The starting design was a 69-residue minibinder that laid its first helix across the strands of an outer membrane protein beta-barrel domain-containing protein from Sphingobacterium, with its second helix touching the edge of the site. All structures were computed, and every statement about binding rests on a prediction for the interface rather than on a measurement.

Target sequence: MLKKLLSGISFSLLTLSGTSLYAQQNNSGSYEIELSFTPLAESTIGPRRSLMGAGSDASKNYIAGLLRVGYHYNEIWSFGVGLGYSHQNITTTSAIVDPSVERMQYSSELSIWEFPLDARVKFLKYLYANAGPMLHIQQNSNSHVDKQNGIGFHIGLGAKIPLSQQFAVTLSPHYKTYSLIPFQSGRNYDRVQVLGIAVGLNYRFAKD

Starting design: NDRFRRMFLAILDVMKVVLKFIKDRLEAEGDTDDAYILDFLIKFIDDIRYGYDGYDRDYYDYDAYDDDV

Predicted complex (target, then binder):
């Protein structure tokens, strides 16, 4: 049953792609939903200020998903809220305290629920830029990186290419920073920064 | 950070491909003014990309040089 449903969805999407390649229309007052995935990204983790001899954290295998609901205020501006989830693996190397002591390395996971808000501005028909704050809450315990609960920020650019009157694909290079305002205080609180490319499917609800 | 730098360069490469696609679509739709703006943006991205790699540009993109003049 699920396999047949997924096949039906895939066939429907391919069919819709073939029916309209240049559907352009005024979206003022309409709602949209967008499901996107960030399969290609790099992440850095470090204190907000440099510390001599401090330990290090290395990120790998960053992946994220985002579900966004947006409202088109007019032809140019839209505003949205999202629910996202990101995951990455972290290798932590201890600080250099004594050169004669072997540095320790630990592996852990960083999983974060994300609740971004955005304003999105359209330009040149198919392009947009967006930015906004992002509430985020770390799901898992991680003793080697400061807990990433707080308010961060995101900014991005993107292309939205219509497939039909209702569907579009998106491709969005973007930057995120976590813990601009951490919920836990610390002088040199760790910040996670991400630079990535999201791909997505956008569905616009009919107005009338 | 070398990984972050490589990601930034990859983003510039992806943006160039997408902008070329959008430019071609705008030209087919008759929107030559918008297509001209995209051509400028594509060239600007090329300048950033090859200015960042400056010295190696002359070895890799000789044919592209003719298109940029």
């Amino acid at each position: 049953m699920l396999k047949k449903l997924l096949s039906g969805i895939s066939f429907s999407l391919l069919t819709l792609s073939g029916t309209s390649l240049y559907a352009q229309q005024n979206n003022s007052g309409s709602y949209e939903i967008e499901l996107s995935f960030t399969p290609l990204a790099e992440s850095t983790i470090g204190p907000r200020r440099s510390l001599m001899g401090a330990g290090s954290d290395a990120s790998k295998n960053y992946i994220a998903g985002l579900l966004r609901v947006g409202y088109h205020y007019n032809e140019i501006w839209s505003f949205g809220v999202g629910l996202g989830y990101s995951h990455q693996n972290i290798t932590t190397t201890s600080a250099i305290v004594d050169p004669s002591v072997e540095r320790m390395q630990y592996s852990s996971e960083l999983s974060i629920w994300e609740f971004p808000l955005d304003a999105r501005v359209k330009f040149l028909k198919y392009l947009y830029a967006n930015a906004g704050p992002m509430l985020h809450i770390q799901q898992n315990s991680n003793s080697h990186v400061d807990k990433q609960n707080g308010i961060g920020f995101h900014i991005g650019l993107g292309a939205k290419i219509p497939l039909s009157q209702q569907f579009a694909v998106t491709l969005s290079p973007h930057y995120k920073t976590y813990s601009l305002i951490p919920f836990q205080s610390g002088r040199n609180y760790d910040r996670v920064q991400v630079l990535g490319i999201a791909v997505g499917l956008n569905y616009r609800f009919a107005k009338d | 950070n070398d990984r972050f730098r490589r990601m930034f360069l990859a983003i510039l490469d992806v943006m160039k491909v997408v902008l070329k696609f959008i430019k071609d679509r705008l030209e087919a739709e008759g929107d030559t003014d918008d297509a001209y703006i995209l051509d400028f943006l594509i060239k600007f991205i090329d300048d950033i990309r090859y200015g960042y790699d400056g010295y190696d540009r002359d070895y890799y993109d000789y044919d592209a040089y003719d298109d940029d003049v």

Near the beginning of the first helix, binder R3 formed a salt bridge with target E42, while binder F4, M7 and I11 covered a largely hydrophobic surface around target L195. Farther along, binder L19 and I22 rested on target L127, and binder E29 and D31 paired with K125 in a target loop. This design served as the initial reference.

The first round made F4L, which scored far below the reference. The binder's phenylalanine had lain against target E42, T44, Y175, Q193, V194 and L195, whereas the leucine variant could not be placed reliably. A broad aromatic ring probably covered this patch in a way that a smaller, branched side chain could not.

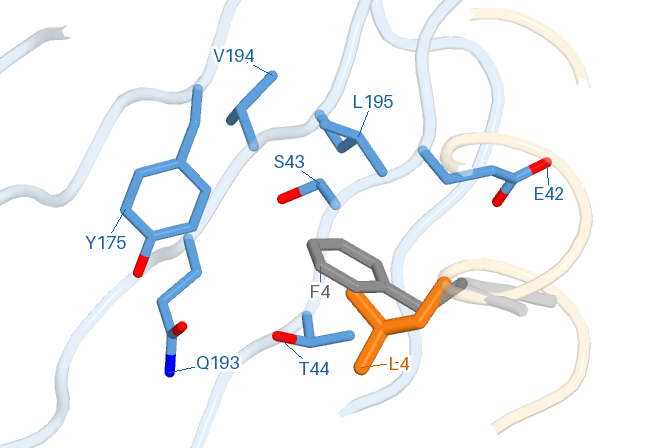
F4L is overlaid on the earlier pose near target E42, Y175 and L195, with the old side chain in gray, the new one in orange and target residues in blue. Only one of the repeated predictions is pictured each time, with dashes for its possible hydrogen bonds; the description keeps to bonds found in a majority of the models.

In the second round, L19E was predicted to be severely damaging. Binder L19 had made a hydrophobic contact with target L127, and with glutamate no dependable pose emerged. The likely cost was that of bringing a charge against a nonpolar surface.

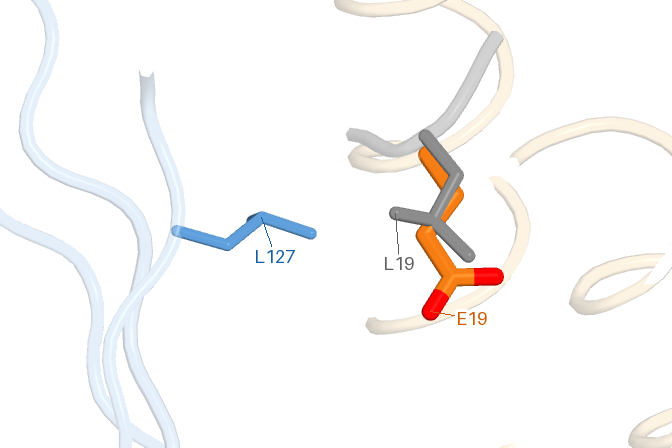
L19E is shown beside target L127.

The third round introduced I37K, and computed binding went up. In the binder's second helix, lysine lay against target L124 just as isoleucine had, so the contacts did not explain the gain. Its long aliphatic stem may have preserved the packing while its charged tip reached solvent. This variant became the reference.

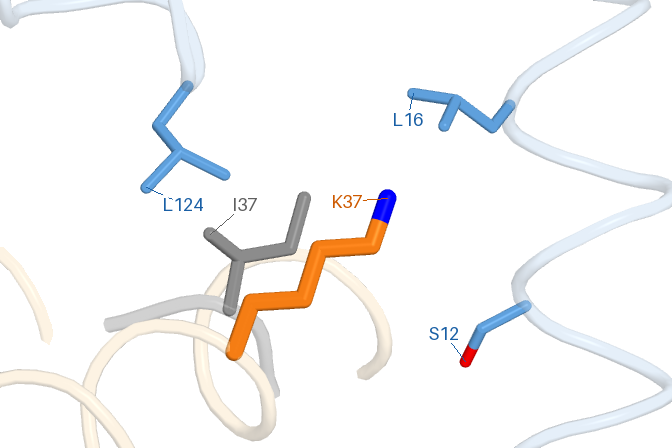
I37K is shown with target S12, L16 and L124, the old binder overlaid on the new pose.

I11V, in the fourth round, was computed to be unfavorable. Valine kept the contacts with target P173, L195 and I197, although binder F4 lost its contact with target Q193. Removing a single methyl group may have loosened the fit and shifted the helix a little.

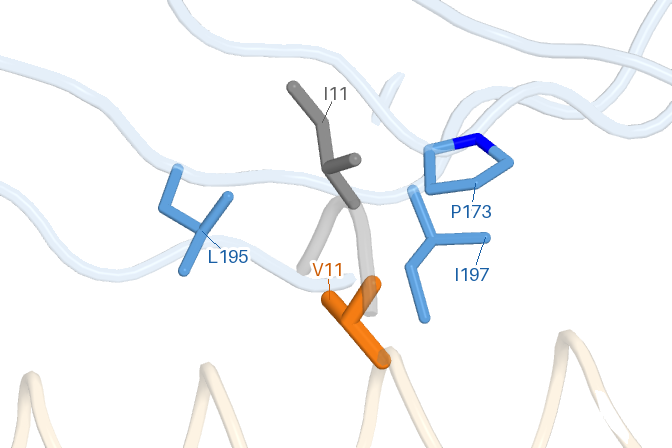
I11V is shown in the new pose among target P173, L195 and I197.

The fifth round combined N1L+F8V+Y36I and scored far below the reference. Binder positions 1 and 36 had no persistent target contact before or after, and position 8 only grazed target L195 with either side chain. Binder F4, however, no longer reached target V194. The ring of F8, one helical turn from F4, may have supported that residue, but the three substitutions were not separated.

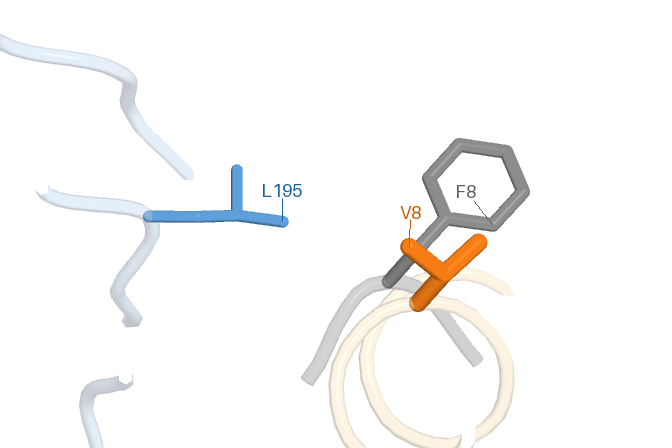
F8V is shown in the new pose near target L195.

With N1D+L19H+L26M in the sixth round, computed binding fell sharply. Histidine at binder position 19 only brushed target L127, where leucine had packed. Binder L26 had rested on target K125 and Y126, whereas methionine made only glancing contact with target L124 and Y126. Position 1 remained free. Poorer hydrophobic packing was a plausible cause, consistent with L19E, though no single substitution could be blamed.

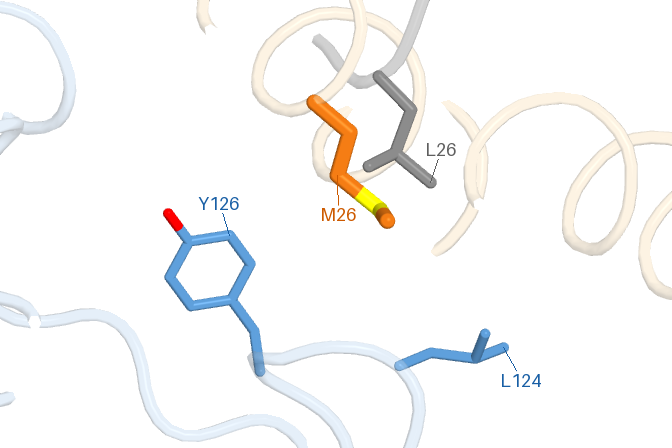
L26M is shown in the new pose beside target L124 and Y126.

The seventh round paired R3H+M7W, which was computed to be strongly unfavorable. Binder R3 had supplied the salt bridge to target E42 and a hydrogen bond to the backbone of target S59. Binder M7 had fitted among target L40, A41, E42, L195, G196 and I197. The variant had no reliable pose. Histidine is shorter than arginine and mostly uncharged, and tryptophan is bulkier and stiffer than methionine, so either could have unseated the helix.

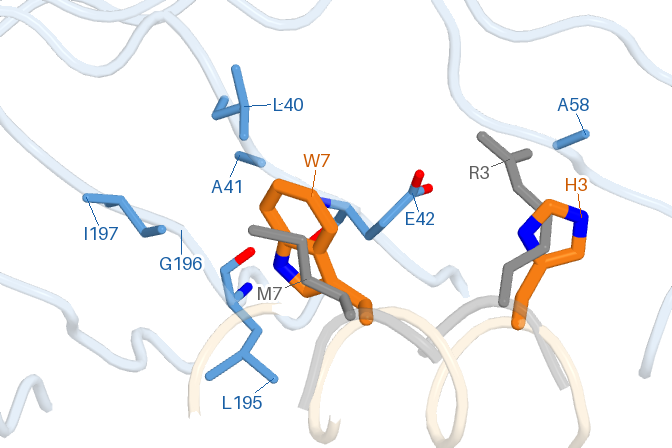
R3H+M7W is overlaid on the earlier pose near target L40, E42, L195 and I197.

In the eighth round, F4H scored far below the reference. The packing of binder F4 around target Y175 and L195 again gave way to an uncertain placement. Together with F4L, this suggested that neither a ring nor hydrophobicity alone was enough, and that the site favored a large, nonpolar aromatic group.

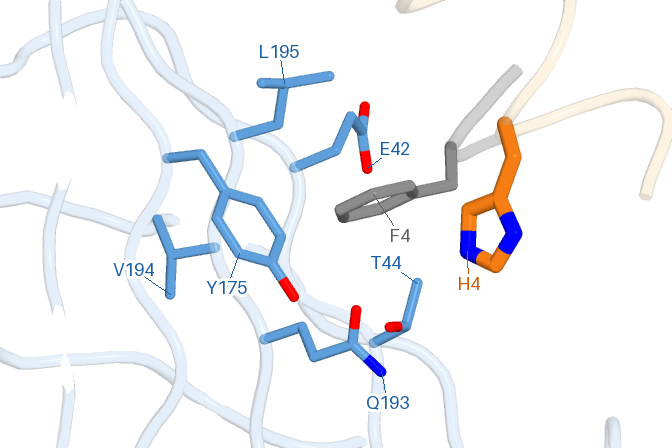
F4H is overlaid on the earlier pose among target E42, T44, Y175 and L195.

The ninth round made L38T+F40Q+Y65D, which was predicted to be advantageous. All three lay in the binder's second helix. L38 had lightly touched target L124 and L127, and threonine retained only the light touch on L124; positions 40 and 65 had no lasting target contact in either design. The contacts thus offered no explanation, although polar residues may have suited these peripheral positions better than large hydrophobic ones. The three substitutions joined I37K in the reference.

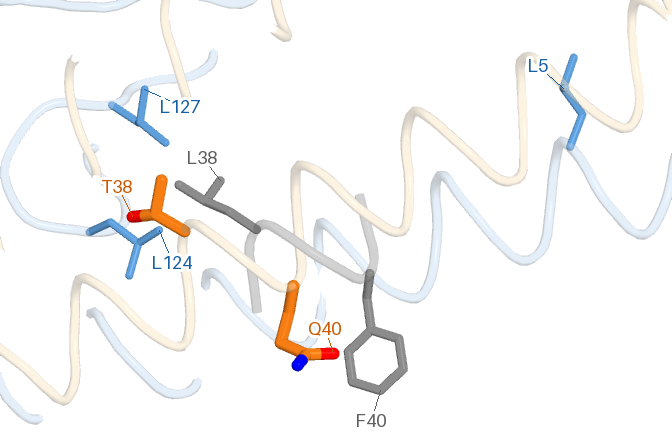
L38T+F40Q is shown with target L5, L124 and L127.

I11L followed in the tenth round, and computed binding went down steeply. Leucine still met target P173, L195 and I197, and binder F8 even gained packing against L195, so lost contacts did not account for the result. Since valine had also been unfavorable, this position appeared to depend on both the size and the branching of isoleucine.

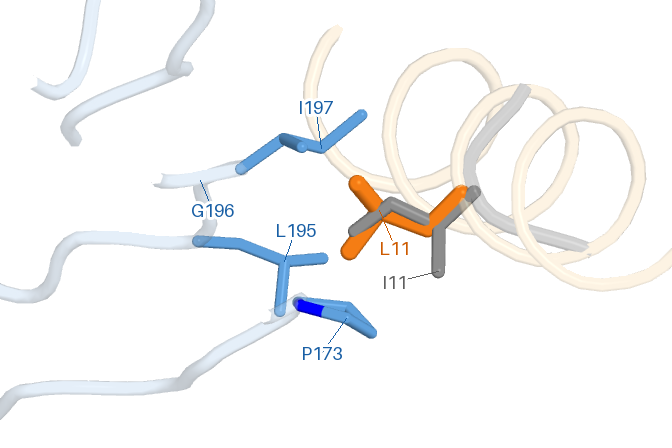
I11L is shown among target P173, L195, G196 and I197.

In the eleventh round, V69N was predicted to be tolerated, scoring about level with the reference. The binder's terminal residue had no stable target contact in either form, which probably explained its indifference. Binder D34 gained a contact with target L124 to no evident benefit, and the substitution was not kept.

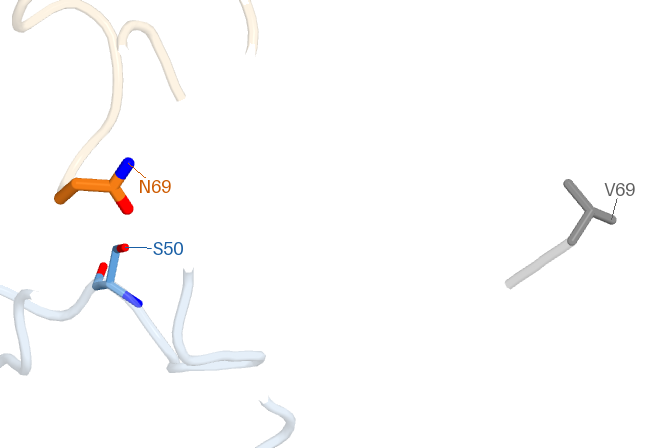
V69N is shown in the new pose with target S50.

The twelfth round made L19M and left computed binding essentially unchanged. Methionine touched target L127 more lightly than leucine had. Set against the glutamate and histidine variants, this suggested that nonpolar character mattered more here than close packing. The reference retained leucine.

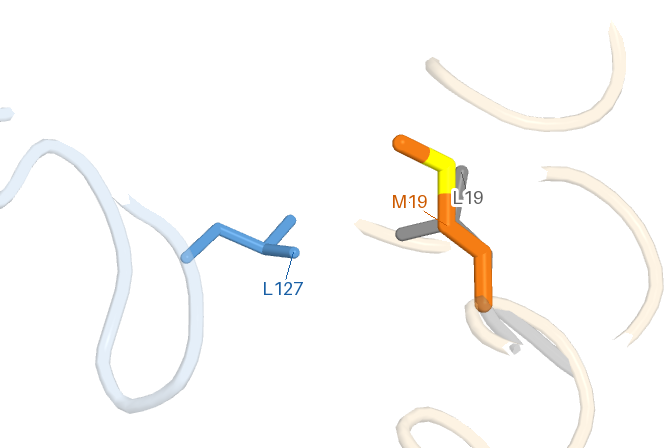
L19M is shown next to target L127.

F4W+I22T, in the thirteenth round, was predicted to be highly damaging. Tryptophan kept the partners of binder F4 except target S43, while threonine at binder position 22 held target Y126 but lost target L127. The larger ring may have fitted poorly, or the smaller, polar threonine may have left a hydrophobic surface uncovered; the pair could not distinguish these causes.

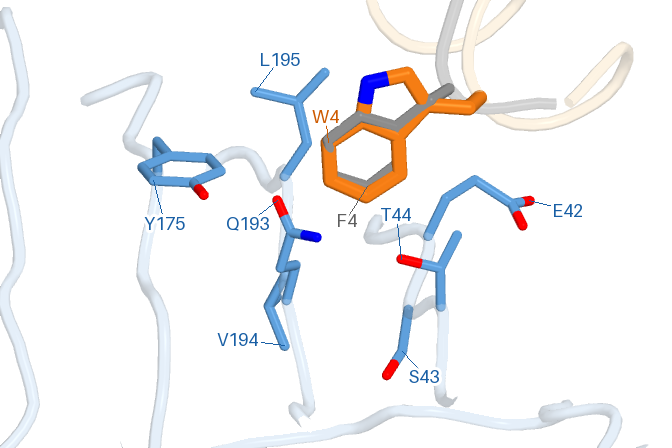
F4W is shown among target E42, S43, Y175 and L195.

The fourteenth round introduced N1S+D34Q, which scored above the reference. Binder D34 had only skimmed target L124 and K125, whereas glutamine lay against K125 and hydrogen-bonded to its backbone. Serine at the previously free position 1 lightly touched target T44. Glutamine is longer than aspartate and can donate a hydrogen bond, making it a plausible source of the gain, but it was not tested alone. Both substitutions were carried forward.

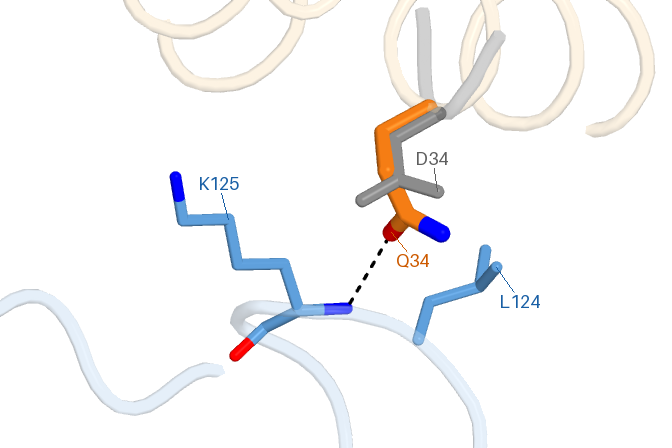
D34Q is shown beside target L124 and K125.

In the fifteenth round, I22L+R25E+E29H was computed to be very unfavorable. Leucine at binder position 22 kept target Y126 and L127 but lost target I161. Replacing binder R25 removed hydrogen bonds to target Y126 and the P162 backbone, along with packing against Y126 and I161. Replacing binder E29 removed a salt bridge to target K125 and another hydrogen bond to Y126. The new E25 instead lay against target L21, which H29 just reached. Binder F21 and Q34 also lost their packing against target I161 and K125, respectively. Disruption of this network probably caused the decline, although the share of each substitution was unknown.

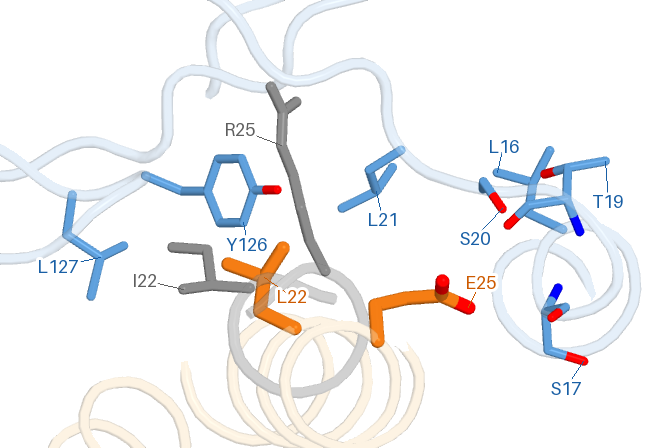
I22L+R25E is shown in the new pose near target L21, Y126 and L127.

The best design overall carried N1S+D34Q+I37K+L38T+F40Q+Y65D. It scored far above the starting design, and its interface was predicted with confidence.

Final design: SDRFRRMFLAILDVMKVVLKFIKDRLEAEGDTDQAYKTDQLIKFIDDIRYGYDGYDRDYYDYDADDDDV

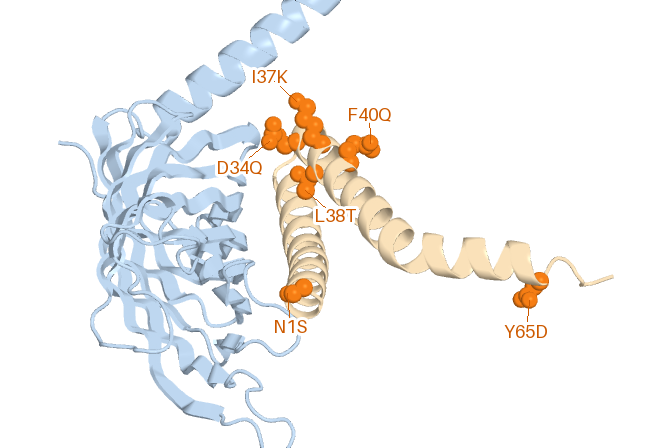
The whole final complex is shown with the target in pale blue, the binder in pale orange and the side chains that differ from the start as orange spheres.

Taken together, the predictions favored a binder whose first helix presented a closely fitted hydrophobic face to the target's strands: phenylalanine at position 4, isoleucine at 11, and leucine or methionine at 19. They also supported keeping binder R3 and M7 near target E42, and binder I22, R25, L26 and E29 around the target's K125 and Y126 loop, although these were changed only in combinations. Computed gains came at the margins, from lysine at 37 and from grouped substitutions that included a hydrogen-bonding glutamine at 34 and a more polar second helix. The predictions argued against shrinking the side chain at 4, reshaping that at 11, placing a negative charge at 19, or stripping the target loop of its polar partners.